The binder covered a helical surface of a GAF domain-containing protein from Pseudomonadota, where leucines, an isoleucine, a proline and a phenylalanine lay among arginines and a glutamate. All structures were computed, and every verdict on binding came from a prediction of the interface, with nothing measured.

Target sequence: MQLIEAQRQLLLGDGLLTVNHVLWPDAAGAPEAIELQRIWSSRPAEYPVAGRKRKTLTPWTRQLLLDSEIFIGEGQAALQQVFDDHRLILSMGLQSVLNVPLVRADGRCFATFNVLGTVAQWSVLDKLRIELLAALARPFVARHVEG

Starting minibinder, 79 residues: MNYKEVDKFADEFFDSDELKEAIKKFYREFSEKVFKEIKEAGEPFNEDLLDSFKEALVRWKKAGISEEEILKVIEELSK

Computed backbone of the complex, before any changes:
Amino acid sequence: MQLIEAQRQLLLGDGLLTVNHVLWPDAAGAPEAIELQRIWSSRPAEYPVAGRKRKTLTPWTRQLLLDSEIFIGEGQAALQQVFDDHRLILSMGLQSVLNVPLVRADGRCFATFNVLGTVAQWSVLDKLRIELLAALARPFVARHVEG
Amino acid sequence: MNYKEVDKFADEFFDSDELKEAIKKFYREFSEKVFKEIKEAGEPFNEDLLDSFKEALVRWKKAGISEEEILKVIEELSK
């Protein structure tokens, strides 16, 4: 993970990288809630490695965790609409988020690769940079959670 | 280290010779950094890195990302 974070800083500058483990409930059916656990953070003072946090199904959790689609949040209003911790995010000078789902071969999301930045909007190149970093990080994250 | 496999993938999947060579160079350099870190940590090596990398490039090509844009990102990470 340190190699990935070093590249993020070179390409994107100031920001935040976190990785969350996605823990699915035991039942095979459609879940009513999903647990997330932060397992890595580039800014542990503000976003420490943490215990499990229960998340209910929202448009954000459906898109990111169930549909395995990238989520993009750009600007203060977008962050306020989606994230309970938006005040902390904004206090750190961060104005954007890109959540990349990390997906197993069976198509199930097992982790999220989360980049927050000081820019209000991600450029096309920024999105490609983050997606590639997420792809390069996937084997390290998979080894950590299966371990 | 599946250098023959990444070389075959790059040659078959992309048109630009510059991009093909950039992909091959990047994979060799990054996989050597990964191998060094895994060895120093005493962790088992996982071959998933090539699959993850190829999946990202395939996804980009299917989404219509140009080979010029792909090349730019690959070159930036090849520092």
């Amino acid at each position: 993970m340190q190699l990935i974070e070093a590249q993020r800083q070179l390409l994107l500058g100031d920001g935040l990288l976190t990785v969350n483990h996605v823990l699915w409930p035991d039942a095979a059916g459609a879940p009513e809630a999903i647990e997330l656990q932060r397992i890595w953070s580039s800014r542990p003072a503000e976003y420490p490695v943490a215990g499990r946090k229960r998340k209910t199904l929202t448009p954000w959790t459906r898109q990111l965790l169930l549909d395995s689609e990238i989520f993009i949040g750009e600007g203060q209003a977008a962050l306020q609409q989606v994230f309970d911790d938006h005040r902390l995010i904004l206090s750190m000078g961060l104005q954007s988020v890109l959540n990349v789902p990390l997906v197993r071969a069976d198509g199930r999301c097992f982790a999220t690769f989360n980049v927050l930045g000081t820019v209000a909007q991600w450029s096309v190149l920024d999105k490609l940079r983050i997606e590639l970093l997420a792809a390069l990080a996937r084997p390290f994250v998979a080894r950590h959670v299966e371990g | 280290m599946n250098y023959k496999e990444v070389d075959k993938f790059a040659d078959e999947f992309f048109d630009s010779d510059e991009l093909k060579e950039a992909i091959k160079k990047f994979y060799r350099e990054f996989s050597e950094k990964v191998f060094k870190e895994i060895k120093e940590a005493g962790e088992p090596f996982n071959e998933d890195l090539l699959d993850s990398f190829k999946e990202a490039l395939v996804r980009w090509k299917k989404a219509g990302i140009s080979e010029e844009e792909i090349l730019k990102v690959i070159e930036e990470l090849s520092k």

The binder met the target mainly through helices 2, 3 and 4. At each step, a script made substitutions in the working design, the best binder so far, and the variant was compared with it.

## Step 1: Lys33 to Asp

Lys33, in helix 2, rested against the target's Leu3. The Asp variant behaved in the prediction as a compromised binder and was dropped. Asp33 still met Leu3, but its short, charged side chain probably suited a leucine less than lysine's long aliphatic stem did.

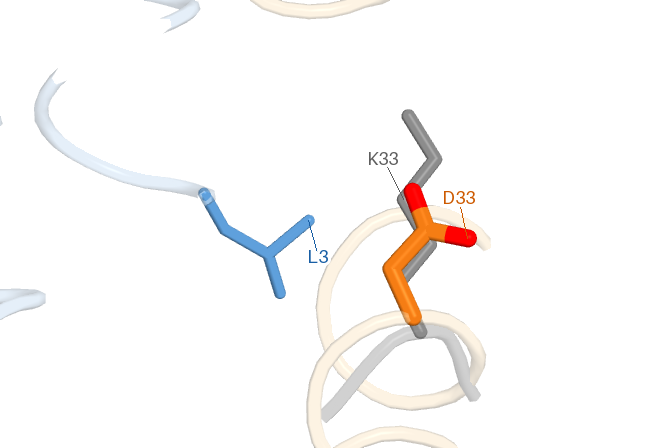
Lys33 to Asp beside target Leu3, with the old side chain gray, the new one orange and the target residue blue. The close-ups each come from a single predicted structure, whose polar contacts are dashed; the text counts only contacts that most of the models share.

## Step 2: Val73 to Leu

Consider Val73 to Leu, at a helix 4 site touching the target's Leu128, Arg129 and Leu132. It greatly worsened predicted binding. Leu73 exchanged Leu132 for target Leu125, and polar links from the binder's Ser52, Glu55 and Trp60 disappeared, suggesting that the longer side chain shifted the interface.

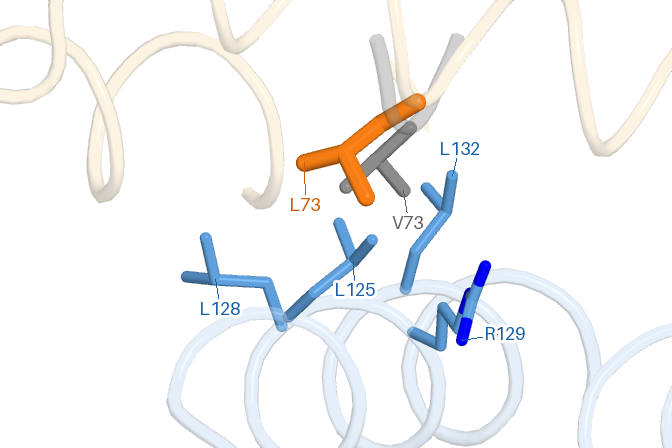
Val73 to Leu with target Leu125, Leu128, Arg129 and Leu132.

## Step 3: Glu37 to Ile

Glu37, in helix 2, only grazed the target's Leu3. Following its substitution by Ile, the binder was predicted to bind more weakly. Ile37 made the same marginal contact, so the contacts did not explain the decline.

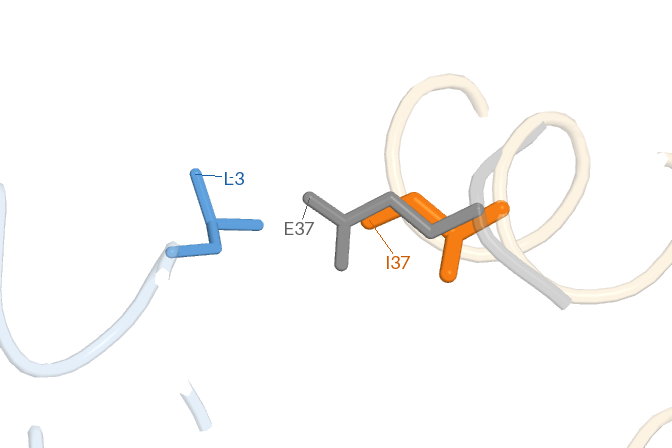
Glu37 to Ile with target Leu3.

## Step 4: Leu49 to Val

This step concerned Leu49 to Val, in helix 3, where the leucine lay against the target's Leu136 and Pro139: modelled binding worsened sharply. Val49 reached only Pro139, and the binder's Ser52 and Glu55 lost their bonds to target Arg138. Valine was probably too short to fill the site.

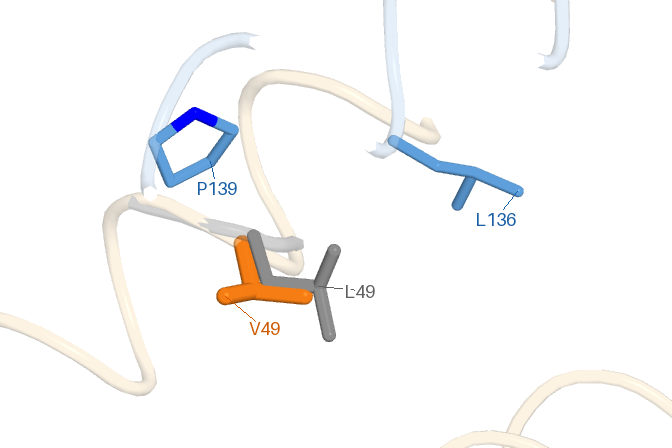
Leu49 to Val with target Leu136 and Pro139.

## Step 5: Ser52 to Glu, Phe53 to Val, Lys72 to Leu

In helix 3, Ser52 hydrogen-bonded to the target's Arg138 and Ala135 backbone, and Phe53 touched its Leu132. Lys72, in helix 4, met target Leu125. The variant behaved as a severely compromised binder in the prediction, with no reliable placement on the target. Crowding at position 52 or lost aromatic packing at 53 could have contributed.

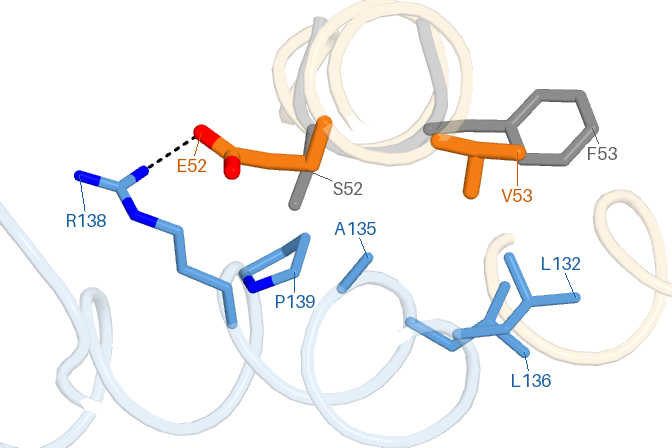
Ser52 to Glu and Phe53 to Val with target Leu132, Ala135, Leu136, Arg138 and Pro139.

## Step 6: Ser52 to Val

Consider Ser52 to Val alone, which removed the hydroxyl bonded to the target's Ala135 and Arg138. Predicted binding became far worse, and the complex could not be modelled with confidence. A branched, nonpolar side chain probably fitted poorly so close to the target's backbone.

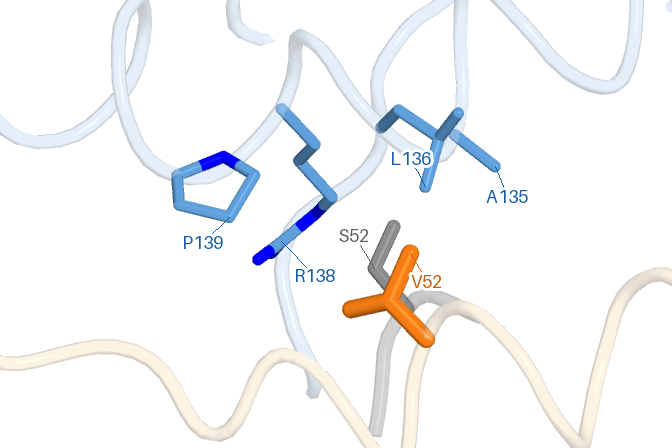
Ser52 to Val with target Ala135, Leu136, Arg138 and Pro139.

## Step 7: Glu37 to Asp, Asp51 to Asn, Ile74 to Arg

The original residues, in helices 2, 3 and 4, merely brushed the target's Leu3, Arg138 and Leu132, respectively. Following the substitutions, the binder was expected to bind far more weakly. Its position was uncertain, leaving no contacts to interpret. Arg74 may have disturbed the binder's own packing, but it was not tested alone.

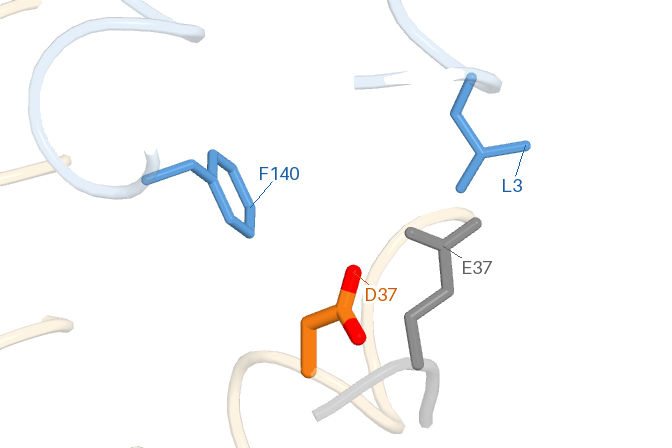
Glu37 to Asp with target Leu3 and Phe140.

## Step 8: Glu43 to Ile, Glu55 to Phe, Leu77 to Phe

Glu43 and Glu55, in helix 3, formed salt bridges with the target's Arg143 and Arg138, while Leu77, in helix 4, touched its Leu11 and Leu132. With all three replaced, predicted binding held, and the working design stayed unchanged.

Ile43 lay against Arg143, Phe55 had no lasting contact, and Phe77 additionally reached target Gln7, Arg129, Leu133 and Leu136. Broader packing may have offset the lost salt bridges.

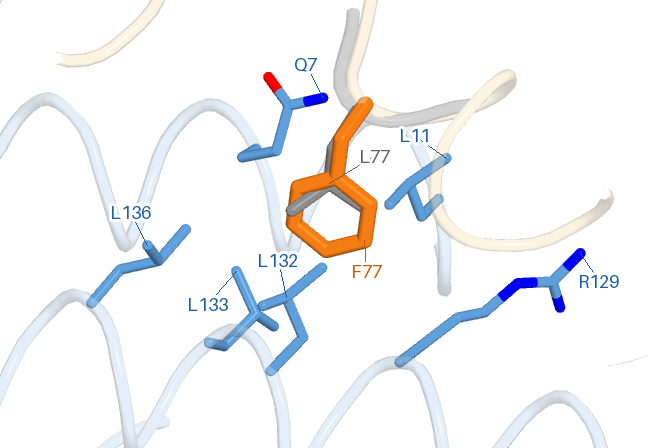
Leu77 to Phe with target Gln7, Leu11, Arg129, Leu132, Leu133 and Leu136.

## Step 9: Glu55 to Asn, Arg59 to Pro, Glu69 to Trp

Glu55 paired with the target's Arg138, Arg59 had no consistent target partner, and Glu69, in helix 4, skimmed target Val124 and Leu128. The variant was modelled as a much poorer binder. Asn55 lost the salt bridge, Trp69 scarcely reached target Leu125, and binder Phe53 left target Leu132. Proline plausibly distorted helix 3, although its effect was not isolated.

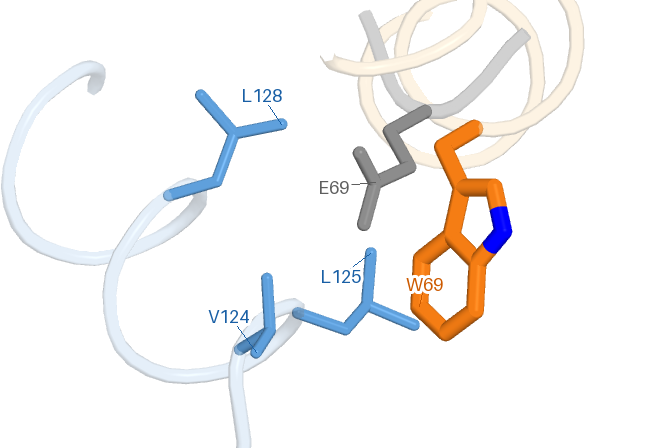
Glu69 to Trp with target Val124, Leu125 and Leu128.

## Step 10: Ile65 to Leu

Consider Ile65 to Leu, in the loop before helix 4, where the isoleucine leaned on the target's Leu128. Computed binding fell steeply, and no dependable binding geometry emerged. Because the two residues are isomers, side-chain shape probably mattered here.

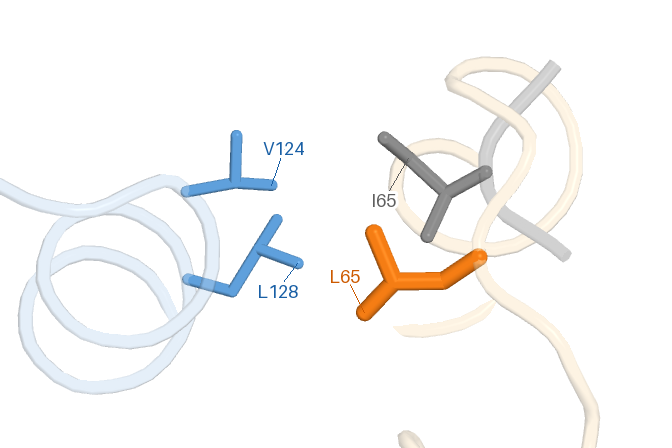
Ile65 to Leu with target Val124 and Leu128.

## Step 11: Phe30 to Met, Glu69 to Trp, Lys72 to Tyr

Phe30, in helix 2, covered the target's Leu3, Ile4 and Leu136, Glu69 skimmed its Val124 and Leu128, and Lys72 met its Leu125. Following the substitutions, the binder was predicted to bind about as strongly as before, and they were not kept. Met30 retained only Leu136, while Trp69 and Tyr72 both lay on Leu125, so gains on helix 4 may have balanced losses on helix 2.

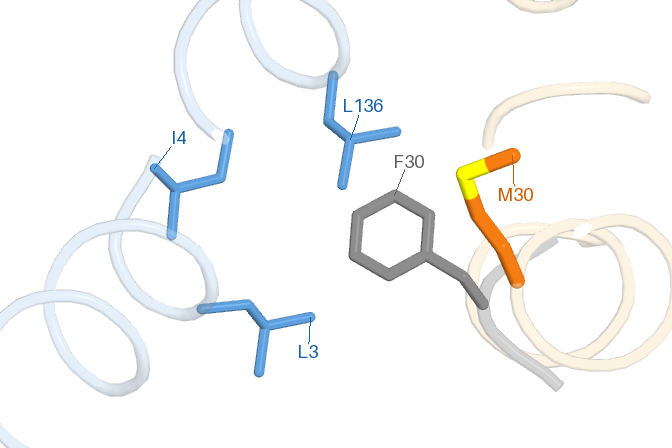
Phe30 to Met with target Leu3, Ile4 and Leu136.

## Step 12: Asp48 to Ala

The substitution here was Asp48 to Ala, in helix 3, where the aspartate formed a salt bridge with the target's Arg138 and touched its Pro139. Predicted binding improved, and the variant became the working design.

Ala48 hardly contacted Pro139, and binder Glu43 lost its bridge to target Arg143. However, the binder's Phe30 and Phe45 both gained target Phe140, and Phe45 also met Pro139. The small, helix-favoring alanine may have let these rings settle, outweighing the lost charge pairs.

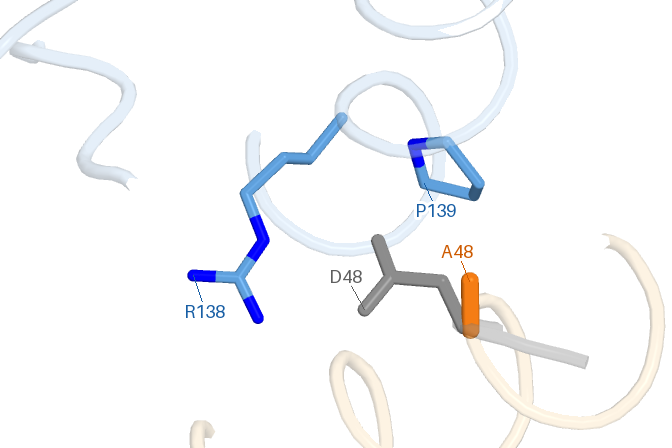
Asp48 to Ala with target Arg138 and Pro139.

## Step 13: Glu69 to Asp

Glu69 lay at the fringe of the target's Val124 and Leu128. The Asp variant behaved in the prediction as a binder equivalent to the working design and was not adopted. Asp69 gained target Leu125 while binder Val73 lost target Leu132, apparently an even exchange.

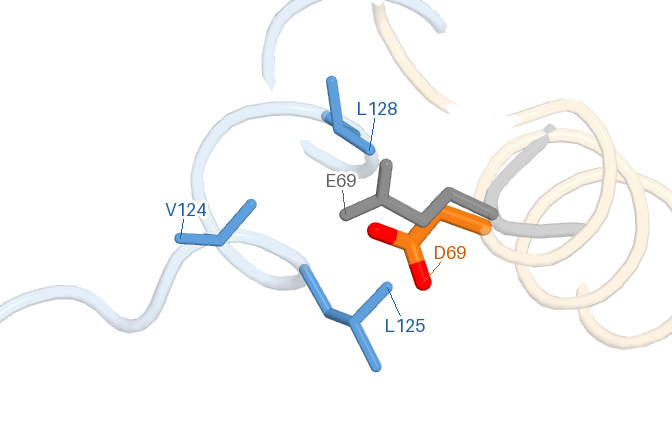
Glu69 to Asp with target Val124, Leu125 and Leu128.

## Step 14: Glu37 to Gly, Val73 to Trp, Ile74 to Glu

Consider these substitutions together, made where Glu37 now rested on the target's Leu3, Val73 sat among its Leu128, Arg129 and Leu132, and Ile74 grazed Leu132. They greatly weakened predicted binding and left the binder without a trustworthy placement. Tryptophan may have overfilled the valine's site, in keeping with step 2, though the other changes could have contributed.

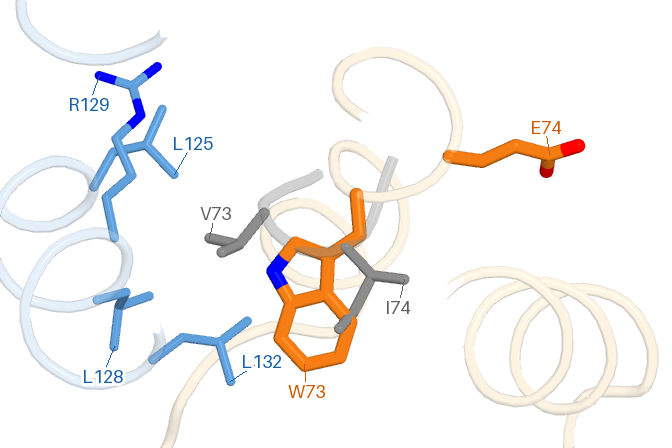
Val73 to Trp and Ile74 to Glu, laid onto the earlier design's pose, with target Leu125, Leu128, Arg129 and Leu132.

## Step 15: Ile38 to Arg

Ile38, in the loop after helix 2, touched the target's Phe140. Following its substitution by Arg, modelled binding was about as strong as before, and the working design kept Ile. Arg38 contacted both Phe140 and target Arg143, where repulsion between like charges may have cancelled the added packing.

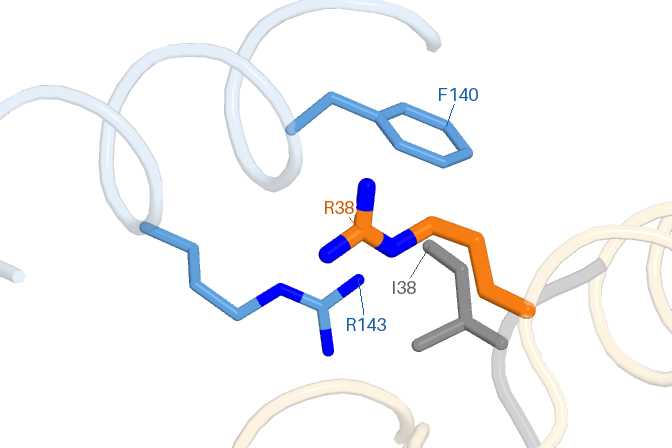
Ile38 to Arg with target Phe140 and Arg143.

## Step 16: Glu37 to Leu, Ile38 to His, Trp60 to Ala

Glu37 and Ile38 touched the target's Leu3 and Phe140. Trp60, in helix 3, covered target Leu128, Glu131 and Leu132 and hydrogen-bonded to Glu131. For this combination, predicted binding held, and nothing was carried forward.

Leu37 lost its contact, His38 kept Phe140, and Ala60 only brushed Leu128. Binder Leu57 now met Leu132 and binder Arg59 paired with Glu131, perhaps compensating for the missing ring.

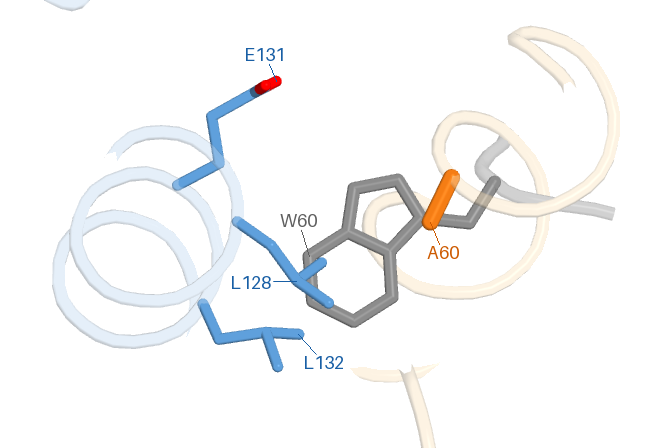
Trp60 to Ala with target Leu128, Glu131 and Leu132.

## Step 17: Ser52 to Trp, Trp60 to Arg, Lys72 to Val

Ser52 bonded to the target's Ala135 and Arg138, Trp60 covered the patch around its Glu131, and Lys72 met its Leu125. The variant was computed to be a badly compromised binder.

Trp52 lay on target Arg138 and Pro139 without the hydrogen bonds, Arg60 paired with Glu131 but approached the target's like-charged Lys127, and Val72 lost contact. Losing serine was a likely contributor, given step 6, but was not isolated here.

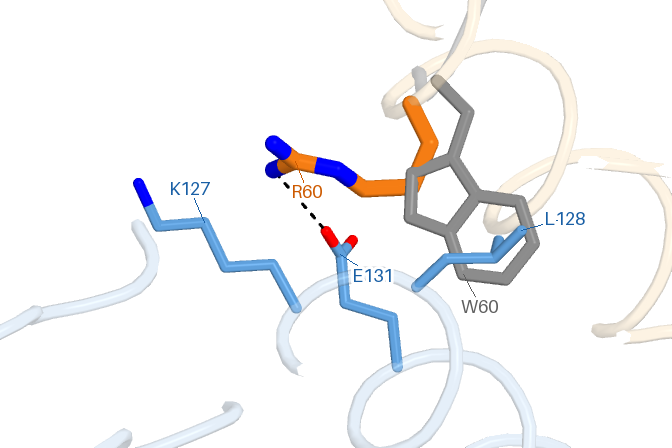
Trp60 to Arg, with the old binder laid onto the new pose, beside target Lys127, Leu128 and Glu131.

## Step 18: Val73 to Asp

Consider Val73 to Asp, which put a charge where valine had touched the target's Leu128, Arg129 and Leu132. Predicted binding was far weaker. Asp73 formed a salt bridge with Arg129 and touched target Leu11, but left Leu128 and Leu132, while binder Trp60 lost target Glu131. The charge pair apparently could not replace a snug nonpolar fit.

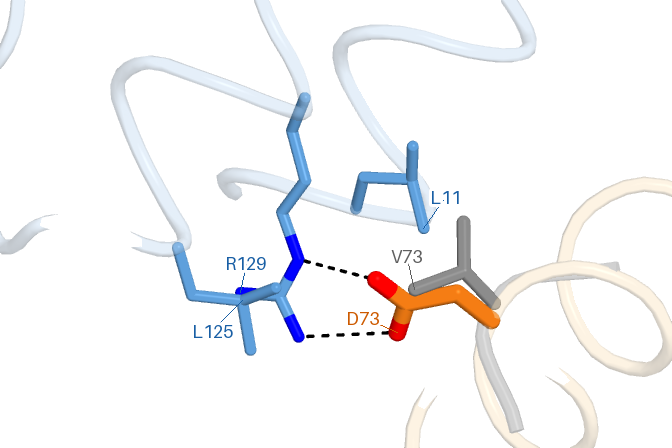
Val73 to Asp, with the old binder laid onto the new pose, beside target Leu11, Leu125 and Arg129.

## Step 19: Lys4 to Ser, Glu29 to Gly, Glu69 to Asp

The binder's Lys4, in helix 1, and Glu29, in helix 2, made no persistent target contact, while Glu69 skimmed target Val124 and Leu128. Following the substitutions, the binder was predicted to bind more strongly, and all three were kept.

Ser4 and Gly29 stayed off the interface, and Asp69 met target Leu125. Since Asp69 alone had been neutral in step 13, the gain presumably required one or both of the other substitutions. The contacts did not explain it.

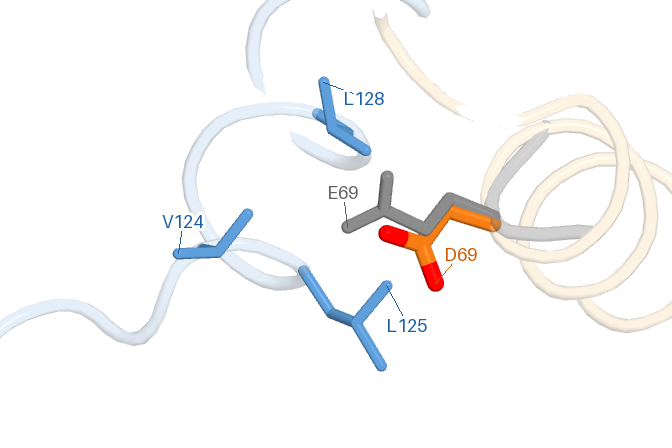
Glu69 to Asp with target Val124, Leu125 and Leu128.

## The final design and the target's preferences

The best design came from step 19 and carried Lys4 to Ser, Glu29 to Gly, Asp48 to Ala and Glu69 to Asp. Its predicted binding was far better than that of the start, and its interface was modelled with confidence.

Final sequence: MNYSEVDKFADEFFDSDELKEAIKKFYRGFSEKVFKEIKEAGEPFNEALLDSFKEALVRWKKAGISEEDILKVIEELSK

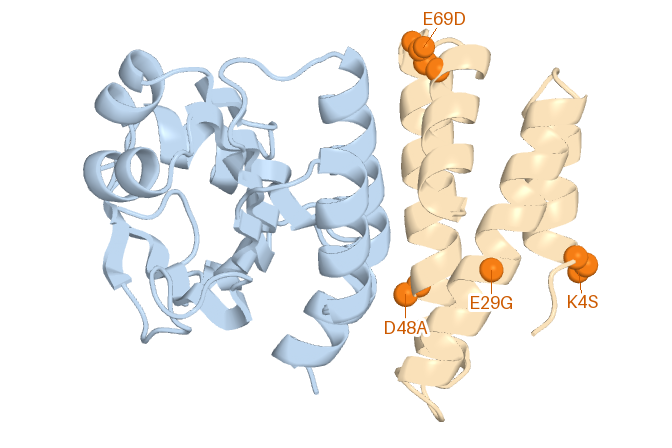
The final complex, with the target pale blue, the binder pale orange and side chains that differ from the start as orange spheres.

The predictions favored closely fitted nonpolar side chains against the target's leucines: Leu49 on target Leu136 and Pro139, Ile65 on target Leu128, and Val73 on target Leu128 and Arg129. They also favored a small, hydrogen-bonding Ser52 beside the target's Ala135 backbone, Lys over Asp at binder position 33, Glu over Ile at 37, and Ala over Asp at 48. The binder's Phe26, Phe30, Phe45, Phe53, Trp60 and Leu77 supplied further hydrophobic cover.

Binder positions 38 and 69 tolerated single substitutions, while 30, 43, 55, 60, 72 and 77 tolerated change within combinations. Salt bridges were a poor guide to predicted binding. The predictions argued against shortening Leu49, altering the branching of Ile65, adding bulk or charge at Val73, and replacing Ser52 with a larger residue.